# Editing a minibinder against a HicB family antitoxin

The binder covers a surface where an exposed stretch of target backbone runs beside a helix bearing hydrophobic side chains, with acidic residues scattered around both. The target is a type II toxin-antitoxin system HicB family antitoxin from Vagococcus, possibly just one domain of it, and the binder has 63 residues.

Target sequence: MKKIYPAVFSEEEAGGYYIQFPDLEGNGTQGDTLEEGLDFASDYLGIVLSDLVEHNESLPKPSNIKDISVKDDEFVTLIEVDLSEYIQDNRLSRTNTNIPVWLKTRAEKQGINFSKLLTEALMNKLEV

Starting binder: SIEEDREAVRKILKLVDPEKVDMEVKIKNGKPVIYVYRKEDGRLVLEGMARIPERALAAAKSI

Predicted structure:
């Protein structure tokens, strides 16, 4: 369950980076090096997004990286997070469904994973 | 210095109402990291996070 959001890295006078996400409300994070900043940004993103999911809220739409204006001491980059590592109740649950036999048979012959497909469709419909 | 450590913590907290703030310190990669949450109607929402010097743990808890 991977999500990608742009983040703005601002170089701090004493060194290091301050990191903010245009699409999130919080104040972001900071790191002493680029490596630490990328790691903390991913952790911050995961915590914020997983809280939205667990409270039945839709995720904000990621801004397009080309639409983000930066100052001379700033740059934008993409931050990736795997939300499955942050969601506390990510347990699988059994769901029984009825679909037409001809459709089920064809899907099974092609090796389609019904649980994965259903999960992806639900995530898309719920905007998560 | 203590003043620099307190200012680093305060910088994060300036962006959150102190009366509605919860803080958590965890060890991440062997270093203390402070996570600052604001309260919204019984819900904790992450406001910011930053690495702090180990000596700053007492200062963070005194705020």

All structures and binding effects here are computed predictions, not experimental findings. Each candidate edits the working design, the best binder so far, and is compared with it.

## E to P at position 47 and A to P at position 50

In the binder's third strand, E47 pairs its backbone with target N27, and A50 rests against target Q30. Is the binder predicted to be worse with prolines here?

Yes, far worse, and no reliable bound structure emerges. Proline lacks a backbone NH and fits strands poorly, so the pair probably disrupts pairing with the target. The starting binder remains the working design.

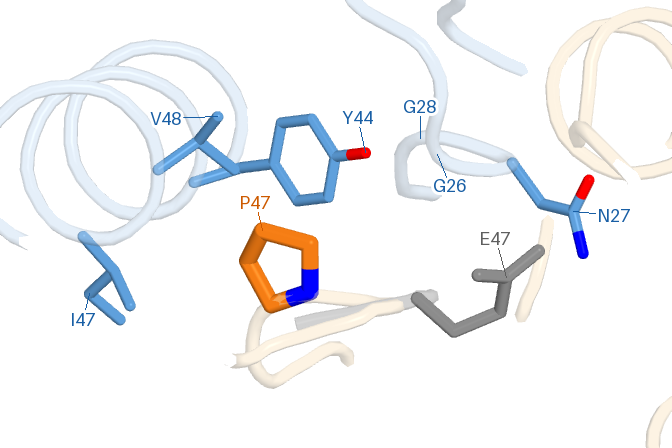
E to P at position 47, overlaid near target G26, N27 and G28, with the old side chain gray, the new one orange and target residues blue. The close-ups each come from a single predicted structure, whose polar contacts are dashed; the discussion ignores those that don't recur across predictions.

## L to S at position 46 and R to K at position 51

The binder's third-strand L46 nestles against target Y44, I47 and V48. Its loop residue R51 forms salt bridges with target D32 and E36 and touches F40. How would these edits change the interaction?

They are predicted to weaken it, leaving the binder's placement uncertain. Lysine keeps the charge while serine gives up a hydrophobic side chain, so position 46 is the likelier cause, though the edits are not separated. Neither is kept.

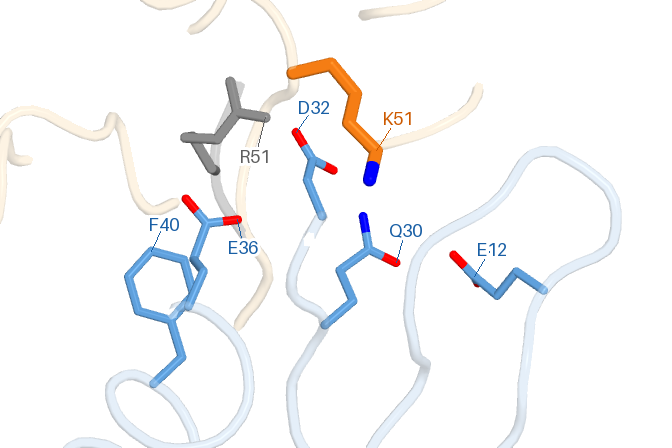
R to K at position 51, overlaid near target D32, E36 and F40.

## E to K at position 40 and E to W at position 47

The binder's second-strand E40 sits near a like charge, target E25, while its E47 hydrogen-bonds to target N27. Is this pair an upgrade?

Yes, a predicted upgrade. K40 forms a salt bridge with target E25, and W47 lies across target E25, G26 and N27, pairing its backbone with N27 and G28. Relieved repulsion and broader packing could both help. This candidate becomes the working design.

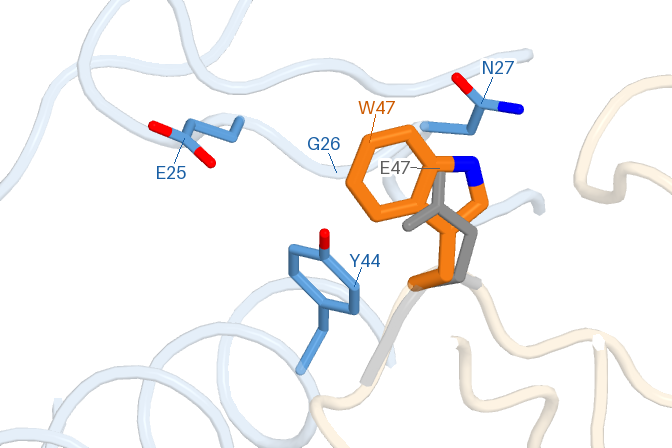
E to W at position 47, with target E25, G26, N27 and Y44.

## Y to F at position 35 and M to F at position 49

The binder's second-strand Y35 hydrogen-bonds to target D43 and touches I47. Its third-strand M49 bonds through its backbone to target G28 and T29 and leans on F40, D43 and Y44. Do two phenylalanines make a worse binder?

No, predicted binding is about the same. F35 loses the hydrogen bond and only grazes target I47, and binder V33 leaves target F40. F49 preserves methionine's contacts and also packs against target T29, suggesting room for another large hydrophobic residue. The working design stands.

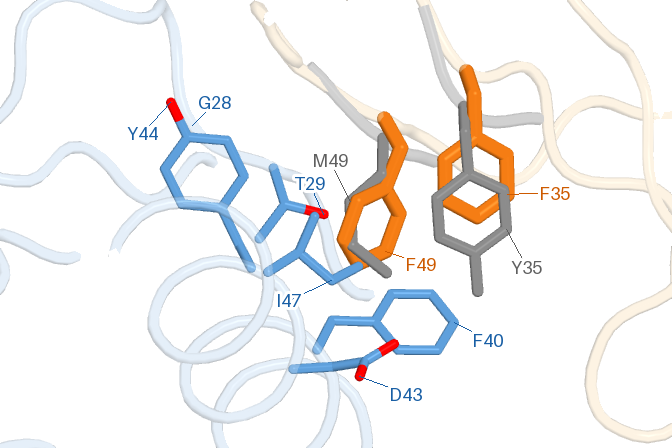
Y to F at position 35 and M to F at position 49, with target G28, T29, F40, D43, Y44 and I47.

## I to V at position 12 and L to K at position 44

I12, in the binder's first helix, just brushes target Q30, and L44, in its third strand, just brushes target D51. How would these edits affect binding?

They likely wouldn't change it, according to the prediction. Both new residues remain marginal, and the lysine makes no salt bridge with target D51, so its charge seems to go unused. Neither is adopted.

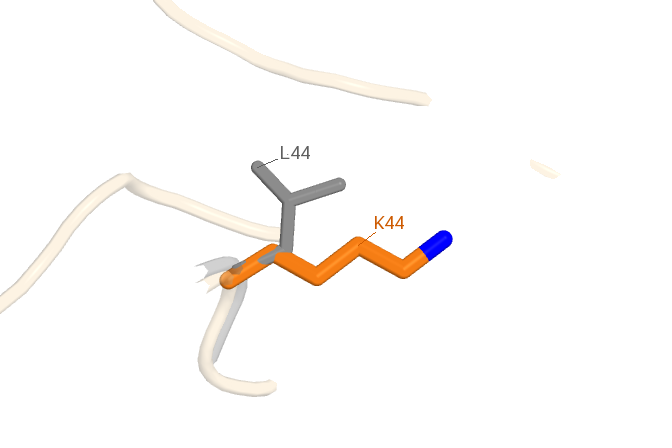
L to K at position 44, with no target residue close enough to be drawn.

## M to K at position 49

Binder M49 lies against target F40, D43 and Y44. Is lysine an upgrade?

No, a predicted downgrade. K49 keeps the backbone bonds, adds one to target Q30 and forms a salt bridge with target D43, but stops packing against Y44. Binder K28 and N29 also lose their links to target D39. The new charge pair apparently cannot repay putting a charge in a largely hydrophobic spot, and methionine stays.

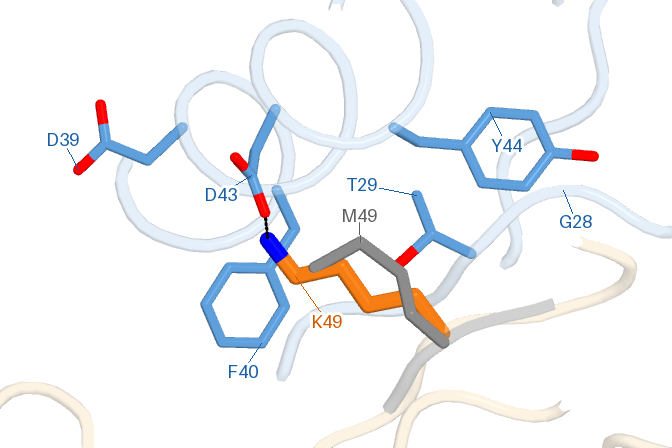
M to K at position 49, with target D39, F40, D43 and Y44.

## L to A at position 15 and K to N at position 40

The binder's first-helix L15 touches target N27 and hydrogen-bonds to it through the backbone. Binder K40 pairs with target E25. Is the binder worse after these edits?

Yes, it is predicted to bind far worse, with no dependable placement. Alanine offers less packing and asparagine has no charge for the acidic surface, but their shares of the loss are unknown. Both are dropped.

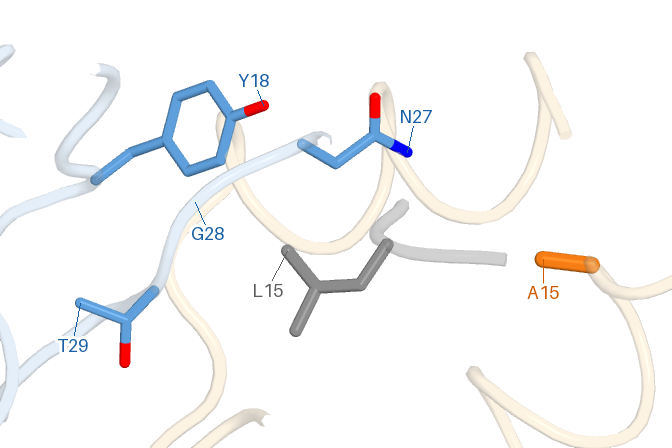
L to A at position 15, overlaid near target Y18, N27, G28 and T29.

## L to S at position 46 and G to V at position 48

Binder L46 covers target Y44, I47 and V48, while G48, in the same strand, makes faint contact with target G28 and Y44. What would these edits do to the interaction?

They would greatly weaken it in the prediction, and the bound arrangement is unresolved. Serine again removes hydrophobic bulk, and valine may crowd a tight space between the chains. The working design is unchanged.

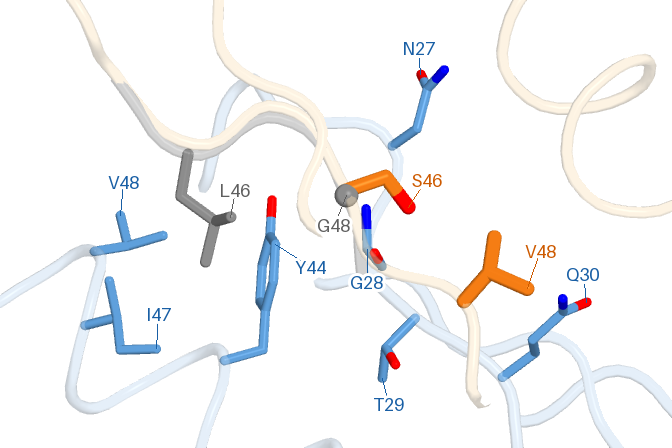
L to S at position 46 and G to V at position 48, overlaid near target G28, Y44, I47 and V48.

## L to K at position 15 and I to R at position 52

Binder L15 contacts target N27, whereas the binder's loop residue I52 has no lasting target contact. Are two positive charges an upgrade?

Yes, predicted binding improves. K15 makes no stable contact, but R52 forms salt bridges with target E12 and D32. Binder K31 gains one with target E36, binder K40 switches from target E25 to E57, and binder Y35 loses its contacts.

The arginine is a plausible contributor, though it is not tested alone. L15's contact with target N27 appears dispensable here, so its loss may not explain the earlier alanine result. Both edits enter the working design.

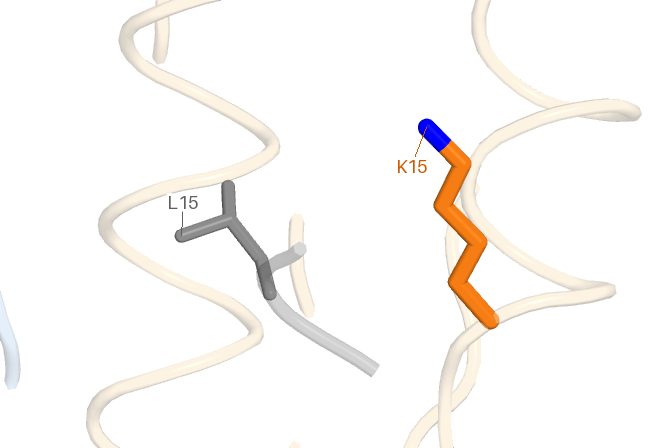
L to K at position 15, with the old binder laid onto the new pose and no target residue close enough to be drawn.

## A to L at position 50

The binder's third-strand A50 now only skims target Q30. Does leucine make a worse binder?

No, it is predicted to bind better. L50 packs against target T29 and Q30, probably filling space that alanine leaves open. Binder W47 gains contacts with target N27, although binder K28 loses its salt bridge to target D39. Leucine is carried forward.

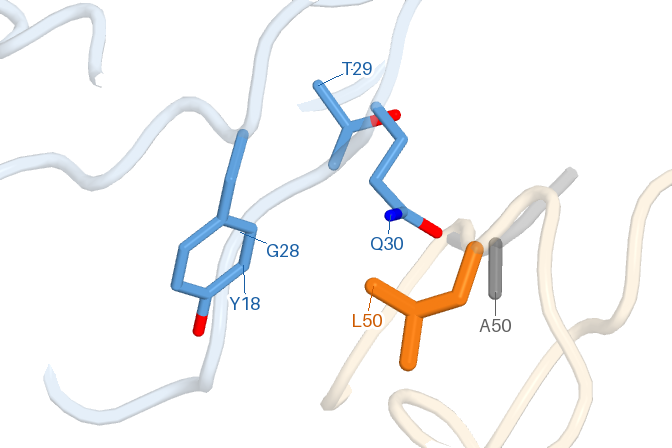
A to L at position 50, with target Y18, G28, T29 and Q30.

## M to S at position 49

Binder M49 now pairs its backbone with target G28 and Q30 and packs against T29, F40 and Y44. How would serine change the interaction?

It is predicted to weaken it sharply, and no trustworthy complex results. Serine could make the same backbone bonds, so the missing side-chain bulk is the likely cause. A need for a large hydrophobic residue also fits the phenylalanine and lysine results. M49 is retained.

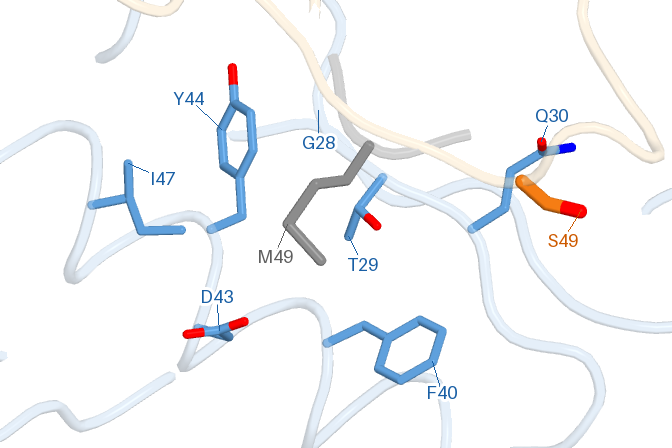
M to S at position 49, overlaid near target T29, F40, D43 and Y44.

## W to A at position 47 and R to N at position 52

Binder W47 spans target E25, G26 and N27. Binder R52 forms a salt bridge with target E12 and hydrogen bonds with G15 and Q30. Are the smaller residues an upgrade?

No, a large predicted downgrade, with the binder's position left in doubt. Losing the broad ring, the positive charge or both could be responsible. The working design keeps W47 and R52.

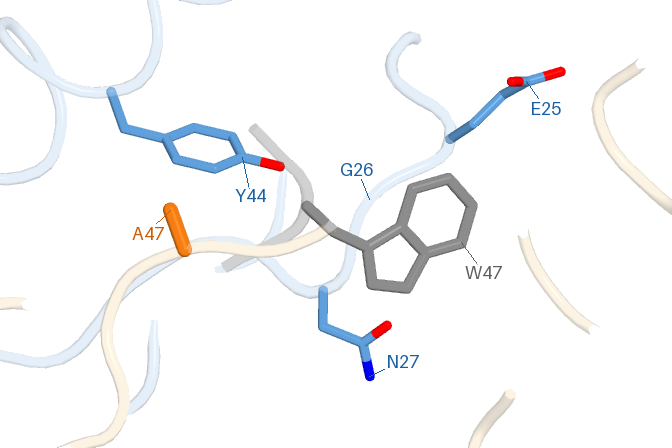
W to A at position 47, overlaid near target E25, G26, N27 and Y44.

## S to F at position 62

S62, in the binder's second helix, hydrogen-bonds to target N27. Is the binder worse with phenylalanine?

Yes, it is predicted to bind worse. F62 hardly reaches target N27, and binder R52 loses its bond to the backbone of target G15. The ring seems to forfeit a polar contact without gaining useful packing, so serine stays.

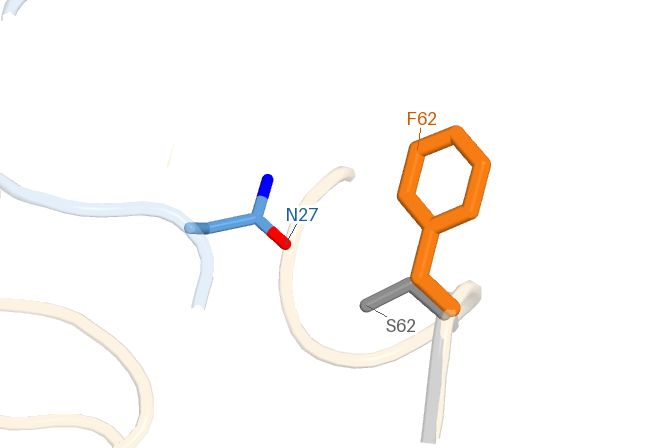
S to F at position 62, with target N27.

## L to A at position 46

Binder L46 still sits against target Y44, I47 and V48. How would alanine change the interaction?

It would weaken it greatly, by prediction. The binder shifts, leaving A46 in slight contact with target N27. Binder W47 moves from target E25 and G26 to T29 and F40, and binder K40 loses target E57. This single edit suggests that leucine anchors the binder on the helix, and it is not kept.

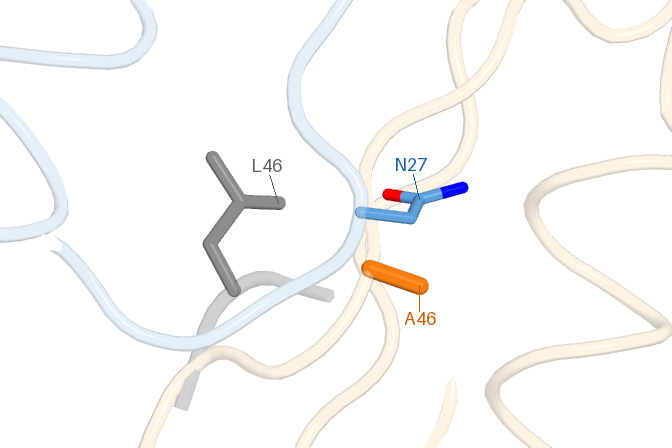
L to A at position 46 near target N27, with the old binder laid onto the new pose.

## L to F at position 46 and R to Y at position 51

Binder L46 occupies the target's hydrophobic patch, and binder R51 contacts target Q30 and forms salt bridges with D32 and E36. Are aromatic residues an upgrade?

No, a large predicted downgrade. The binder moves, and F46 lands on target Y18 and the stretch from N27 to Q30. Y51 offers only a hydrogen bond to target D32. A poorly fitting ring or the lost salt bridges could drive the shift. Both edits are discarded.

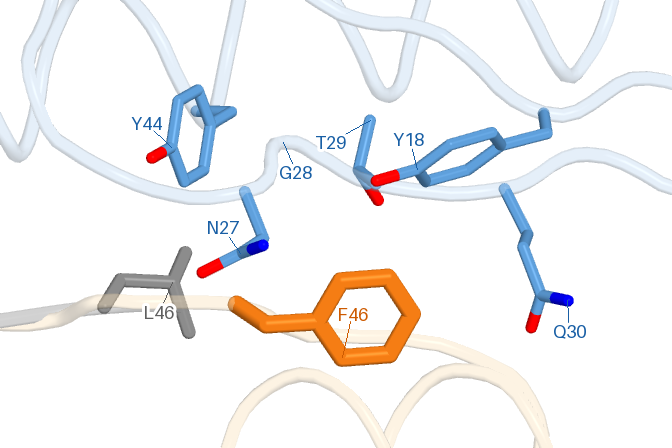
L to F at position 46 near target Y18, N27 to Q30 and Y44, with the old binder laid onto the new pose.

## R to E at position 43 and L to F at position 46

The binder's third-strand R43 forms salt bridges with target D51 and E57 and rests on H55. Binder L46 touches target Y44, I47 and V48. Does this pair make a worse binder?

Yes, far worse in the prediction. F46 keeps leucine's partners this time, but E43 only hydrogen-bonds to target H55, and binder K40 loses target E57. A negative charge among acidic residues is the likelier culprit, though phenylalanine is never tested alone. The working design stands.

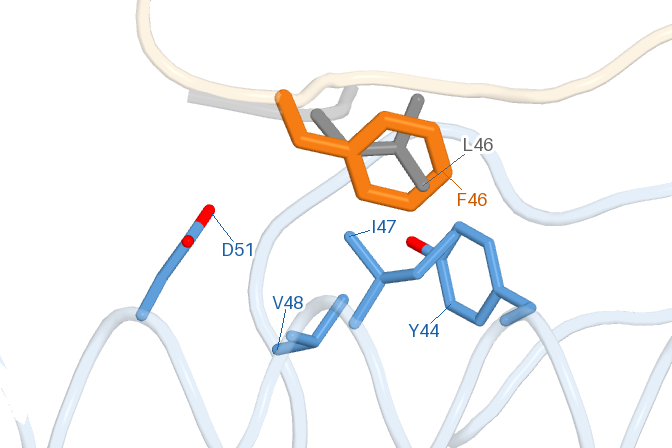
L to F at position 46, with target Y44, I47, V48 and D51.

## The resulting design

The best design overall carries L to K at position 15, E to K at position 40, E to W at position 47, A to L at position 50 and I to R at position 52. It is predicted to bind far better than the starting binder, with a confidently modelled interface.

Final binder: SIEEDREAVRKILKKVDPEKVDMEVKIKNGKPVIYVYRKKDGRLVLWGMLRRPERALAAAKSI

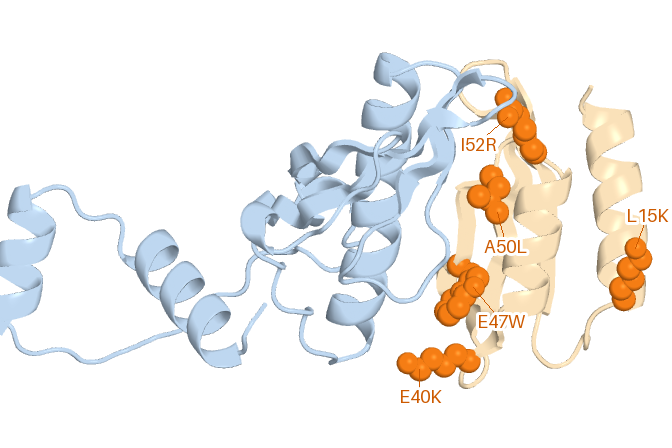
The whole final complex, with the target pale blue, the binder pale orange and side chains that differ from the start as orange spheres.

## What does this target want from a binder?

The predictions favor a strand that pairs with the target backbone from N27 to Q30, held by hydrophobic side chains. Binder position 46 favors leucine against target Y44, I47 and V48, and position 49 needs a large hydrophobic residue against target F40 and Y44. Leucine at binder position 50 adds packing on target T29 and Q30, and tryptophan at 47, introduced alongside another edit, covers target E25 to N27.

Around this core, the predictions favor positive charge, though mostly on the evidence of paired edits. Binder K40 and R43 meet target E57, R43 also meets D51, R51 meets D32 and E36, and R52 meets E12. Binder S62 supplies a small polar partner for target N27.

The predictions argue against small residues at binder positions 46 and 49, lysine at 49 and phenylalanine at 62. Paired edits also caution against prolines in the pairing strand, bulk at binder position 48 and acidic side chains facing the target's acidic rim.